The target was a viral A-type inclusion protein from Sinomicrobium.

Target sequence: MRYLRLSTLWFTICIALTACNDKPSPETKEYNKLFDEVIAVHDEVMPEMGKLNTLAEALKKQNDTTRNYQGILDSLQLSHKAMMDWMKDFSEKFPYGEFDPKNSEPEELQAKIEILKEEKTEVYEMRDLMQESIAKAEKQLDLR

Starting antibody Fv, numbered sequentially along each chain: VH: EVQLQQSGTVLARPGASVKMSCEASGYTFTRYWRHWVKQRPGQGLEWIGAIKFSNGATSYIQKFKGKAKLTAVTSTTSVYMELSSLTNEDSAVYYCTLSILGLLIDYWGQGTLVTVSA VL: EIVLTQSPVTLSVTPGDSVSLSCRASRDIQGFIHWFQQTSHESPRLLIKYAKILESGIPSRFSGSGSGTDFTLSINSVETEDFGMYFCQQDLELPPTFGGGTKLEIK

Backbone model:
Amino acid sequence: MRYLRLSTLWFTICIALTACNDKPSPETKEYNKLFDEVIAVHDEVMPEMGKLNTLAEALKKQNDTTRNYQGILDSLQLSHKAMMDWMKDFSEKFPYGEFDPKNSEPEELQAKIEILKEEKTEVYEMRDLMQESIAKAEKQLDLR
Amino acid sequence: EVQLQQSGTVLARPGASVKMSCEASGYTFTRYWRHWVKQRPGQGLEWIGAIKFSNGATSYIQKFKGKAKLTAVTSTTSVYMELSSLTNEDSAVYYCTLSILGLLIDYWGQGTLVTVSA
Amino acid sequence: EIVLTQSPVTLSVTPGDSVSLSCRASRDIQGFIHWFQQTSHESPRLLIKYAKILESGIPSRFSGSGSGTDFTLSINSVETEDFGMYFCQQDLELPPTFGGGTKLEIK
Repeated sequence: MRYLRLSTLWFTICIALTACNDKPSPETKEYNKLFDEVIAVHDEVMPEMGKLNTLAEALKKQNDTTRNYQGILDSLQLSHKAMMDWMKDFSEKFPYGEFDPKNSEPEELQAKIEILKEEKTEVYEMRDLMQESIAKAEKQLDLR
Repeated sequence: EVQLQQSGTVLARPGASVKMSCEASGYTFTRYWRHWVKQRPGQGLEWIGAIKFSNGATSYIQKFKGKAKLTAVTSTTSVYMELSSLTNEDSAVYYCTLSILGLLIDYWGQGTLVTVSA
Repeated sequence: EIVLTQSPVTLSVTPGDSVSLSCRASRDIQGFIHWFQQTSHESPRLLIKYAKILESGIPSRFSGSGSGTDFTLSINSVETEDFGMYFCQQDLELPPTFGGGTKLEIK
């Protein structure tokens, strides 16, 4: 009963604006889904950046000289670099406010979709590296 | 183009409450956090808290829990901050900001000046 | 919370000089530091993100460097529009915190 019995004015406005109204193409839907997924993966693991530092400091305090210990520290450093590199790359390719998929040329939109597919692969690889390095460090610290 | 438009200057007495608004324009604003930052005259910047527009989730610095209340109206592009029990220490410019990646604050509104006078 | 200490508090220079502004964190912030400019009574403007990445539309005379706890904003050949306040900000962890600022003023 809310808006469906809206005035003839609203119905007329919707009909007049239907050609301009938000009816996202399949490509626009794909762009938005990829973009949202990439950001969600980043946001999932961003809070873990502080844990990389905490674990590295805890491992340093163990005063352990084994090669397994050094490998874990190296992987924590690699995880930090992977996040920083990904953020730099993504920020250069998708500056905020510079692209609107609804109001773009089809060829440009498709090109951005292909870039986002690559970014999706990279952000998941970065996440997996970070989660694996954290897991290894936690296991090393909790072995006893 | 992204714009963050904040509500106008507020003159208030101690003990009162004020509610200020921040309206965003942009296609994908609902996936981003909206932050609030305080700047007292001649002093630095202080983060108050943030709200995720899509689900209303909030985070506050401990100092502002119970002092500031962030809300979002899902039918519009607006978020609100209410400050309660105003004192002279609340006299400041309050910035609404927007972030894309993590907690990085990318865009700033023009600020809302709040003046609390006895 | 992570404390950011900026130095100097004030820096007086002539247009054309090159300058460096310091920000020191109370602990390792892993490059999660950003630099803002605030001129007059305007809103802060993002200059440098993640220690070293120049924001789109910012002149190349601005650059960032540093790691760990020590970070630097450099301005090569200061221009008249560059005078104002400069803040650093960390977002490695909640709450995000800001430095006290450096005022860049004309000599």

All structures and binding outcomes described here were predicted by computation, and none came from an assay.

Trial 1 combined heavy-chain R31N with light-chain G31K. In CDR-H1, R31 had formed a salt bridge with target D36 and rested against F35, while G31 in CDR-L1 only grazed target M84. Once these mutations were introduced, the predicted interaction weakened, and the starting design remained the running best. The variant could not be placed reliably on the target. Either the loss of the arginine contacts or crowding by the lysine may have been responsible.

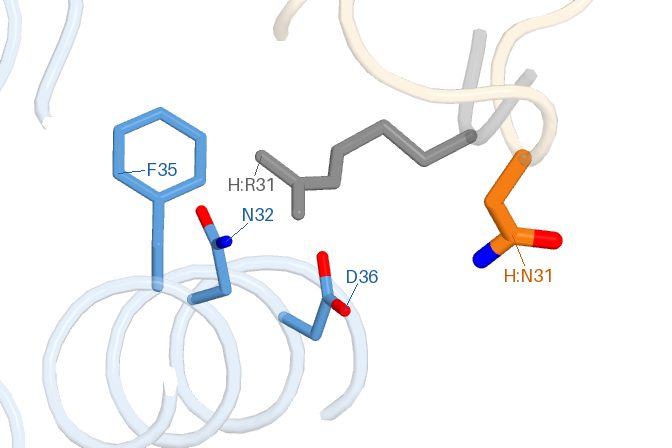
Heavy-chain R31N overlaid on the earlier pose near target N32, F35 and D36, with the old side chain gray, the new one orange and target residues blue. These views use one predicted model apiece and draw its polar contacts as dashes; a bond that most other predictions lack is treated as absent in the text.

Trial 2 introduced heavy-chain Y27L and I100M and light-chain I53T. Y27 had hydrogen-bonded to target N32 and lain against P101, I100 had contacted target Y96, and I53 had met target K88. Predicted affinity stood about level with that of the running best, which was retained. L27 now reached target Y96, M100 met F35, and T53 scarcely touched K88, while light-chain Q30 gained a hydrogen bond to target H80. The new contacts may have offset those lost.

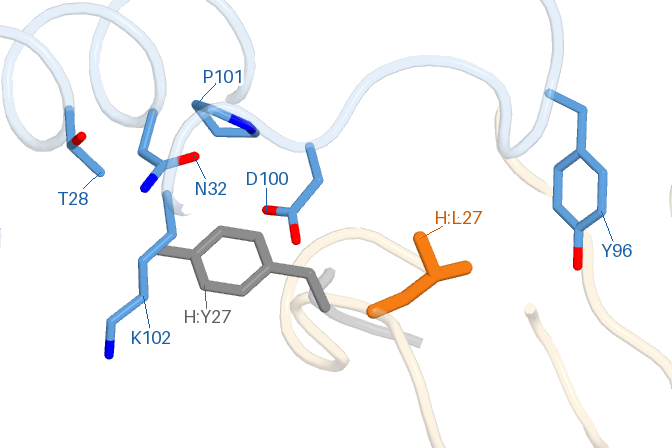
Heavy-chain Y27L with target N32, Y96, D100 and P101.

Trial 3 paired heavy-chain Y27W and L101D. Y27 bordered target N32 and P101, and L101 in CDR-H3 sat against target H42, M87 and F90. Following these mutations, predicted binding was reduced. No dependable pose emerged. Desolvating an aspartate beside methionine and phenylalanine would probably be costly, although the tryptophan, lacking the tyrosine hydroxyl, could also have contributed.

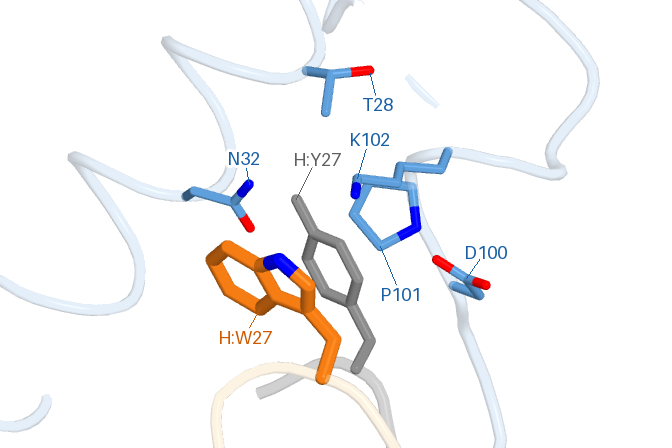
Heavy-chain Y27W overlaid on the earlier pose, near target N32, D100 and P101.

Trial 4 tested heavy-chain G102I and light-chain G31Y. The heavy-chain glycine had lain just within reach of target H42, D43 and M46, and the light-chain glycine skimmed target M84. Once both were replaced, the modelled interaction weakened. The binding geometry was uncertain, but glycines so close to the target's helices may have left little room for bulky side chains.

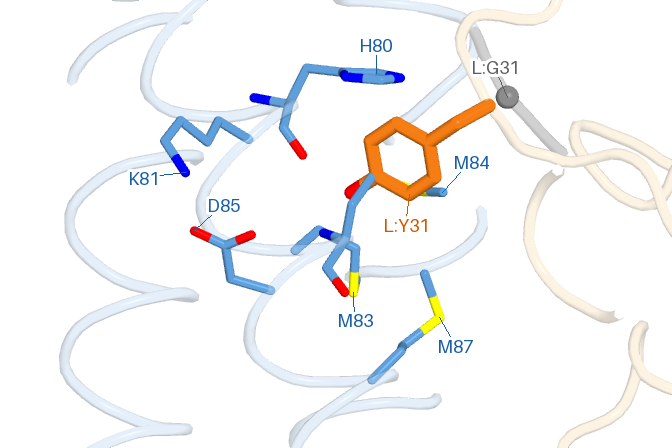
Light-chain G31Y overlaid on the earlier pose, near target H80, M84 and M87.

Trial 5 combined heavy-chain Y27L with light-chain Q30Y. Y27 contacted target N32 and P101. Q30 had rested on target N53 and H80, hydrogen-bonding to the M49 backbone and, through its own backbone, to H80. Computed affinity fell below that of the running best, and the pose was unresolved. Because Y27L had been tolerated with other partners in trial 2, the likelier cause was a rigid ring fitting poorly in place of the flexible glutamine.

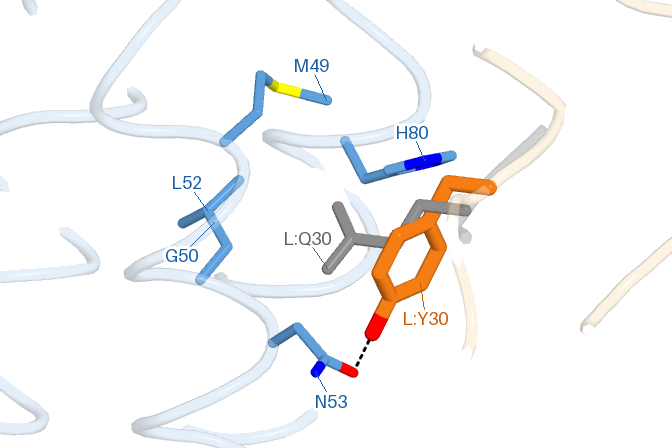
Light-chain Q30Y with target M49, N53 and H80.

Trial 6 introduced light-chain K49L and L92H. The framework residue K49 had only brushed target S91, whereas L92 in CDR-L3 lay against target M49 and G50. Following these mutations, predicted binding was reduced. The model gave no trustworthy placement. A polar imidazole plausibly suited this nonpolar patch less well than leucine, though an effect of the framework mutation could not be excluded.

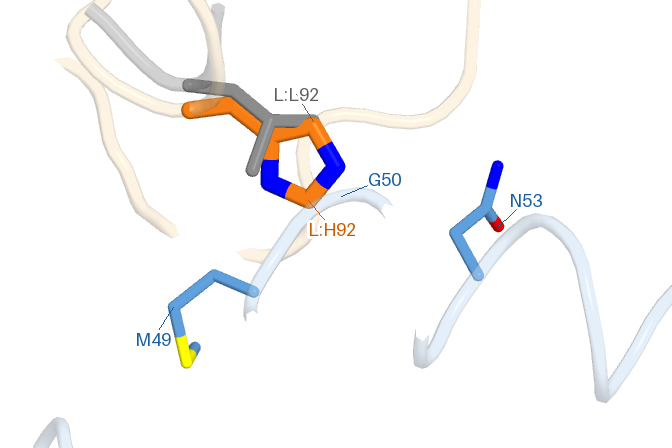
Light-chain L92H overlaid on the earlier pose, near target M49, G50 and N53.

Trial 7 tested heavy-chain R31S and S99G. R31 contacted target F35 and paired with D36, while S99 in CDR-H3 had no consistent target contact. Once these mutations were introduced, the predicted interaction strengthened, and the variant became the running best. S31 hydrogen-bonded to target D36 and packed against it and I39, while G99 still made no stable contact. In the heavy chain, F29 reached target Y31, W33 hydrogen-bonded to D43, I100 traded Y96 for H42, and L101 left H42 and M87. The salt bridge thus appeared dispensable. A shorter side chain and a more flexible CDR-H3 may together have let the loops resettle.

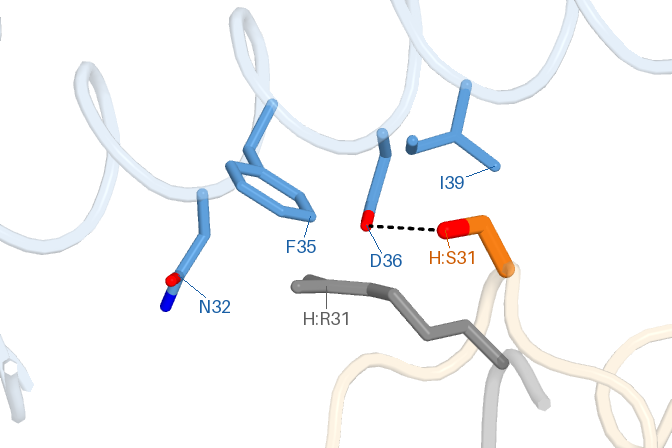
Heavy-chain R31S with target F35, D36 and I39.

Trial 8 paired heavy-chain K52R with light-chain L92R. K52 in CDR-H2 had formed a salt bridge with target D43, and L92 rested on target M49. Predicted affinity dropped far below that of the running best. No credible pose was obtained. Since K52R conserved the charge, placing an arginine against the target methionine seemed the more probable liability, although the bulkier group at heavy-chain 52 might also have fitted badly.

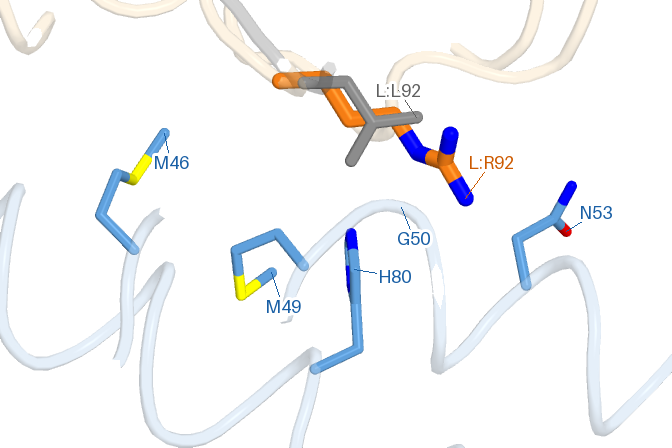
Light-chain L92R overlaid on the earlier pose, near target M46, M49 and G50.

Trial 9 introduced heavy-chain Y32R and Y107D. Y32 had nestled among target F35, I39 and Y96, and Y107 lay against target G97. Following these mutations, modelled binding was greatly reduced, and the complex was poorly defined. Both exchanged an aromatic ring for a charge, probably removing packing against the target's hydrophobic helix face and the neighboring loop.

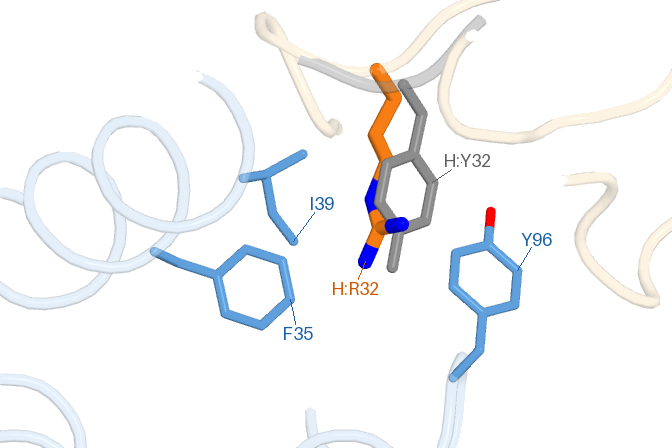
Heavy-chain Y32R with target F35, I39 and Y96.

Trial 10 combined heavy-chain Y32E with light-chain G31S and S56N. Y32 occupied the site formed by target F35, I39 and Y96, G31 grazed target M84, and S56 hydrogen-bonded to target E98. Once these mutations were introduced, the predicted interaction weakened. The variant's orientation was uncertain. Together with trial 9, this suggested that the site around heavy-chain 32 disfavored either charge, though neither trial changed that residue alone.

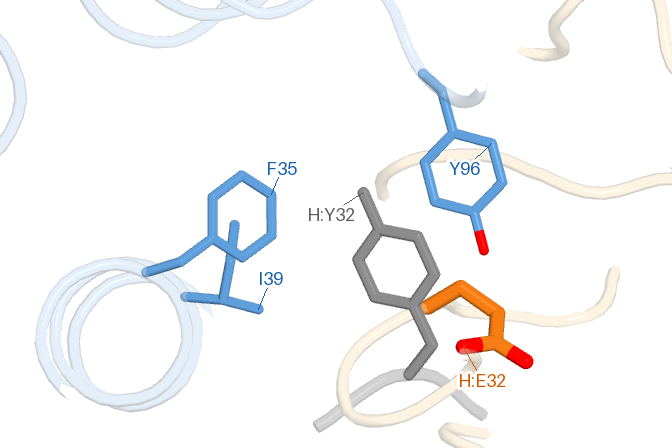
Heavy-chain Y32E with target F35, I39 and Y96.

Trial 11 tested heavy-chain L104G with light-chain Q30L and F32L. L104 had no persistent target contact, Q30 packed against and hydrogen-bonded to target H80, and F32 covered target M46, M49, M83, M84 and M87. Predicted affinity rose far above that of the running best, and all three mutations were carried forward. Light-chain L30 lay against target M49, N53 and H80, with a backbone hydrogen bond to H80, while L32 kept M84 and M87. In the heavy chain, the backbones of G104 and I100 hydrogen-bonded to target Y96, that of L101 bonded to H42, and V2 reached G97. Heavy-chain W33 lost its bond to target D43, I100 left H42, and L101 left P47. Glycine may have let CDR-H3 close around target Y96 while the leucines fitted the methionine-rich surface, but their contributions were not separated.

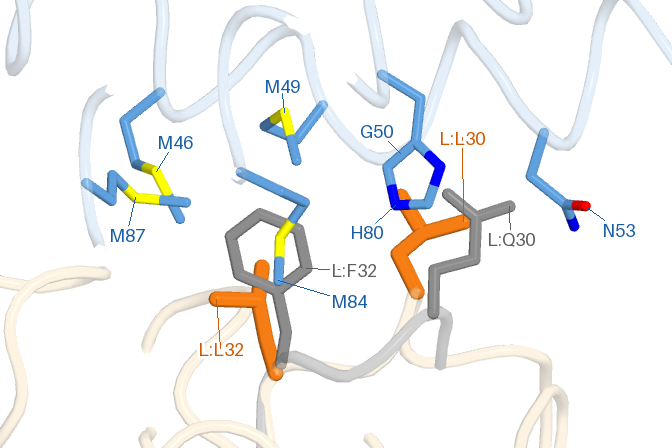
Light-chain F32L and Q30L with target M49, N53, H80, M84 and M87.

Trial 12 introduced heavy-chain S31R and Y32G and light-chain L30F. S31 had hydrogen-bonded to target D36 and touched I39, Y32 contacted target F35 and Y96, and L30 met target M49, N53 and H80. Following these mutations, computed binding was sharply reduced. The variant could not be positioned with confidence. Removing the tyrosine probably left a cavity, while the restored arginine and another ring at light-chain 30 may have added crowding.

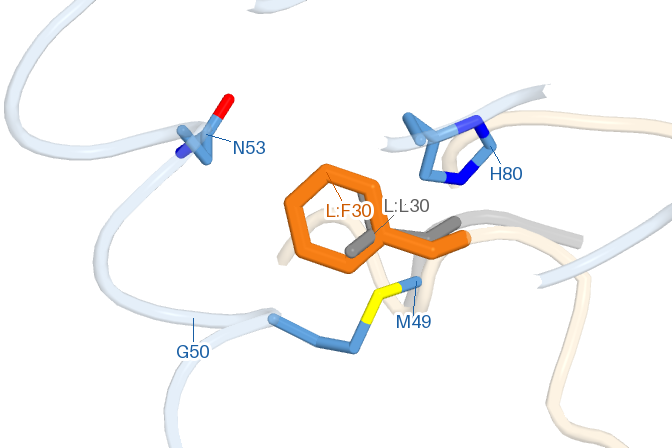
Light-chain L30F with target M49, G50, N53 and H80.

Trial 13 combined heavy-chain G26S, L98V and G104W. G26 had skimmed target D100, L98 only brushed target Y96, and the G104 backbone hydrogen-bonded to Y96. Once these mutations were introduced, the modelled interaction weakened. S26 and V98 kept their marginal contacts, but W104 lost the hydrogen bond and scarcely reached target Y96. Heavy-chain F29 gained target G97, and light-chain L32 gained M46. As with the original leucine, a large side chain at heavy-chain 104 may have kept the backbone from approaching target Y96.

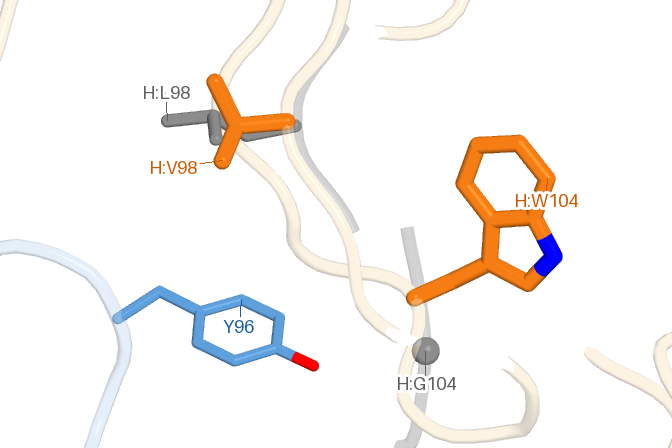
Heavy-chain G104W and L98V with target Y96.

Trial 14 paired heavy-chain T30S with light-chain A51V. T30 had hydrogen-bonded to target D36, and A51 in CDR-L2 had no regular target contact. Predicted affinity stood above that of the running best, which this variant replaced. S30 preserved the bond to target D36, and V51 remained out of steady contact. In the heavy chain, Y32 gained a hydrogen bond to the backbone of target G97, while L101 lost its bond to H42 and D106 left Y96. These contacts did not clearly explain the gain.

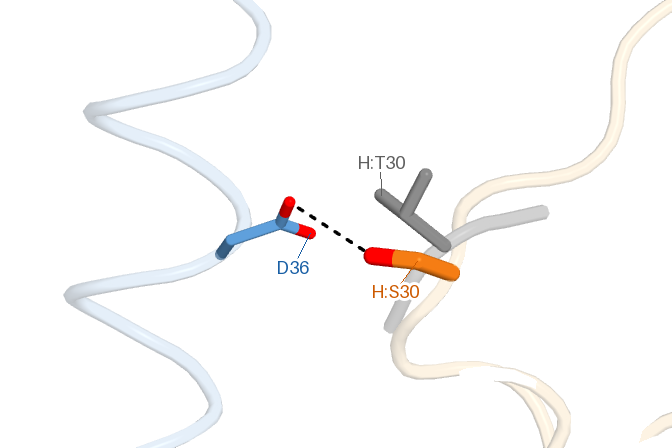
Heavy-chain T30S with target D36.

Trial 15 tested heavy-chain G99E and light-chain L30H. G99 had lain at the edge of target Y96, and L30 rested on target M49, N53 and H80. Following these mutations, predicted binding was greatly reduced. No reliable pose was found. Glutamate may have restricted CDR-H3 and put a charge beside the target tyrosine, while histidine, like the earlier rings at light-chain 30, may have fitted less well than leucine.

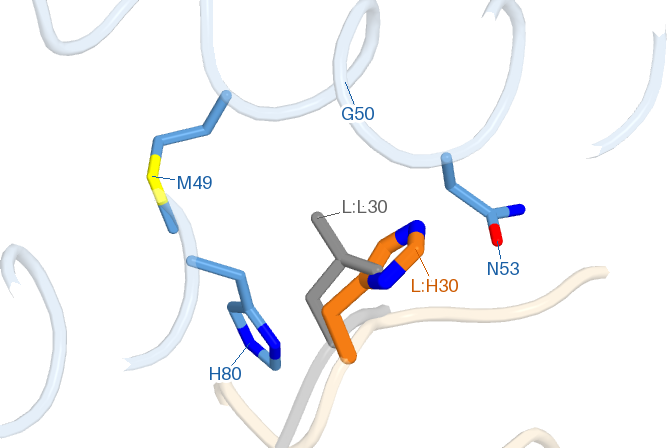
Light-chain L30H overlaid on the earlier pose, near target M49, N53 and H80.

Trial 16 introduced heavy-chain Y27S and L103E and light-chain L92W. Y27 had hydrogen-bonded to target N32 and contacted D100 and P101. L103 packed against target M87 and F90, with its backbone bonded to Y96, and L92 touched target M49. Once these mutations were introduced, the predicted interaction weakened markedly, leaving the binding mode undefined. A glutamate against the hydrophobic target residues was a plausible cause, as were the lost tyrosine contacts and the bulk of tryptophan.

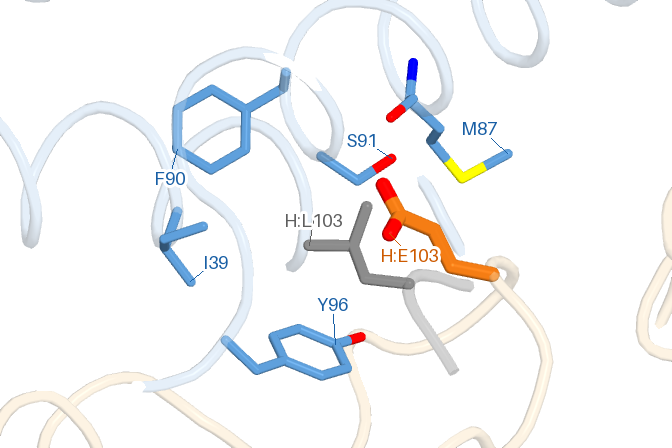
Heavy-chain L103E with target M87, F90 and Y96.

The best design overall came from trial 14. It carried heavy-chain T30S, R31S, S99G and L104G and light-chain Q30L, F32L and A51V, had a confidently modelled interface, and was predicted to bind far better than the starting design.

Final sequence: VH: EVQLQQSGTVLARPGASVKMSCEASGYTFSSYWRHWVKQRPGQGLEWIGAIKFSNGATSYIQKFKGKAKLTAVTSTTSVYMELSSLTNEDSAVYYCTLGILGLGIDYWGQGTLVTVSA VL: EIVLTQSPVTLSVTPGDSVSLSCRASRDILGLIHWFQQTSHESPRLLIKYVKILESGIPSRFSGSGSGTDFTLSINSVETEDFGMYFCQQDLELPPTFGGGTKLEIK

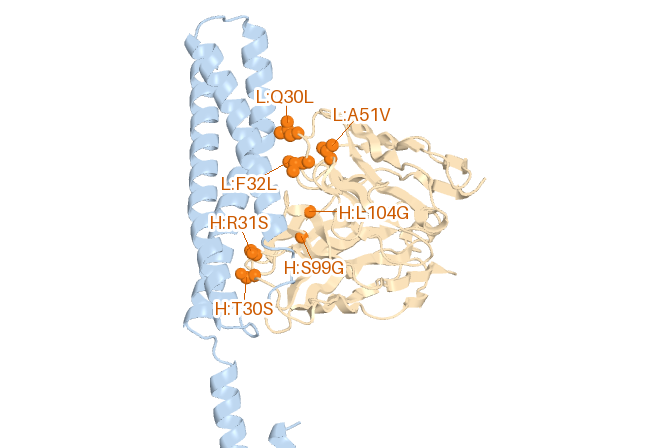
The final complex, with the target pale blue, the binder pale orange and side chains that differ from the start as orange spheres.

The predictions favored a binder that covered the target's hydrophobic helices and hydrogen-bonded to its Y96 loop. In the heavy chain, this meant small hydroxyl residues at 30 and 31 for target D36, tyrosine at 32 against F35 and Y96, and nonpolar I100, L101 and L103 against I39, M46, M87 and F90. Glycines at heavy-chain 99 and 104 accompanied backbone bonding from CDR-H3 to target Y96, which heavy-chain Y107 also contacted. In the light chain, leucines at 30, 32 and 92 suited the surface formed by target M49, H80, M84 and M87, supported by light-chain Y50.

The predictions disfavored charges at heavy-chain 32, 99, 101 and 103, rings at light-chain 30, large or polar replacements at light-chain 92, and added side chains at light-chain 31 or heavy-chain 102 and 104. Because every trial combined mutations, these preferences remained inferences.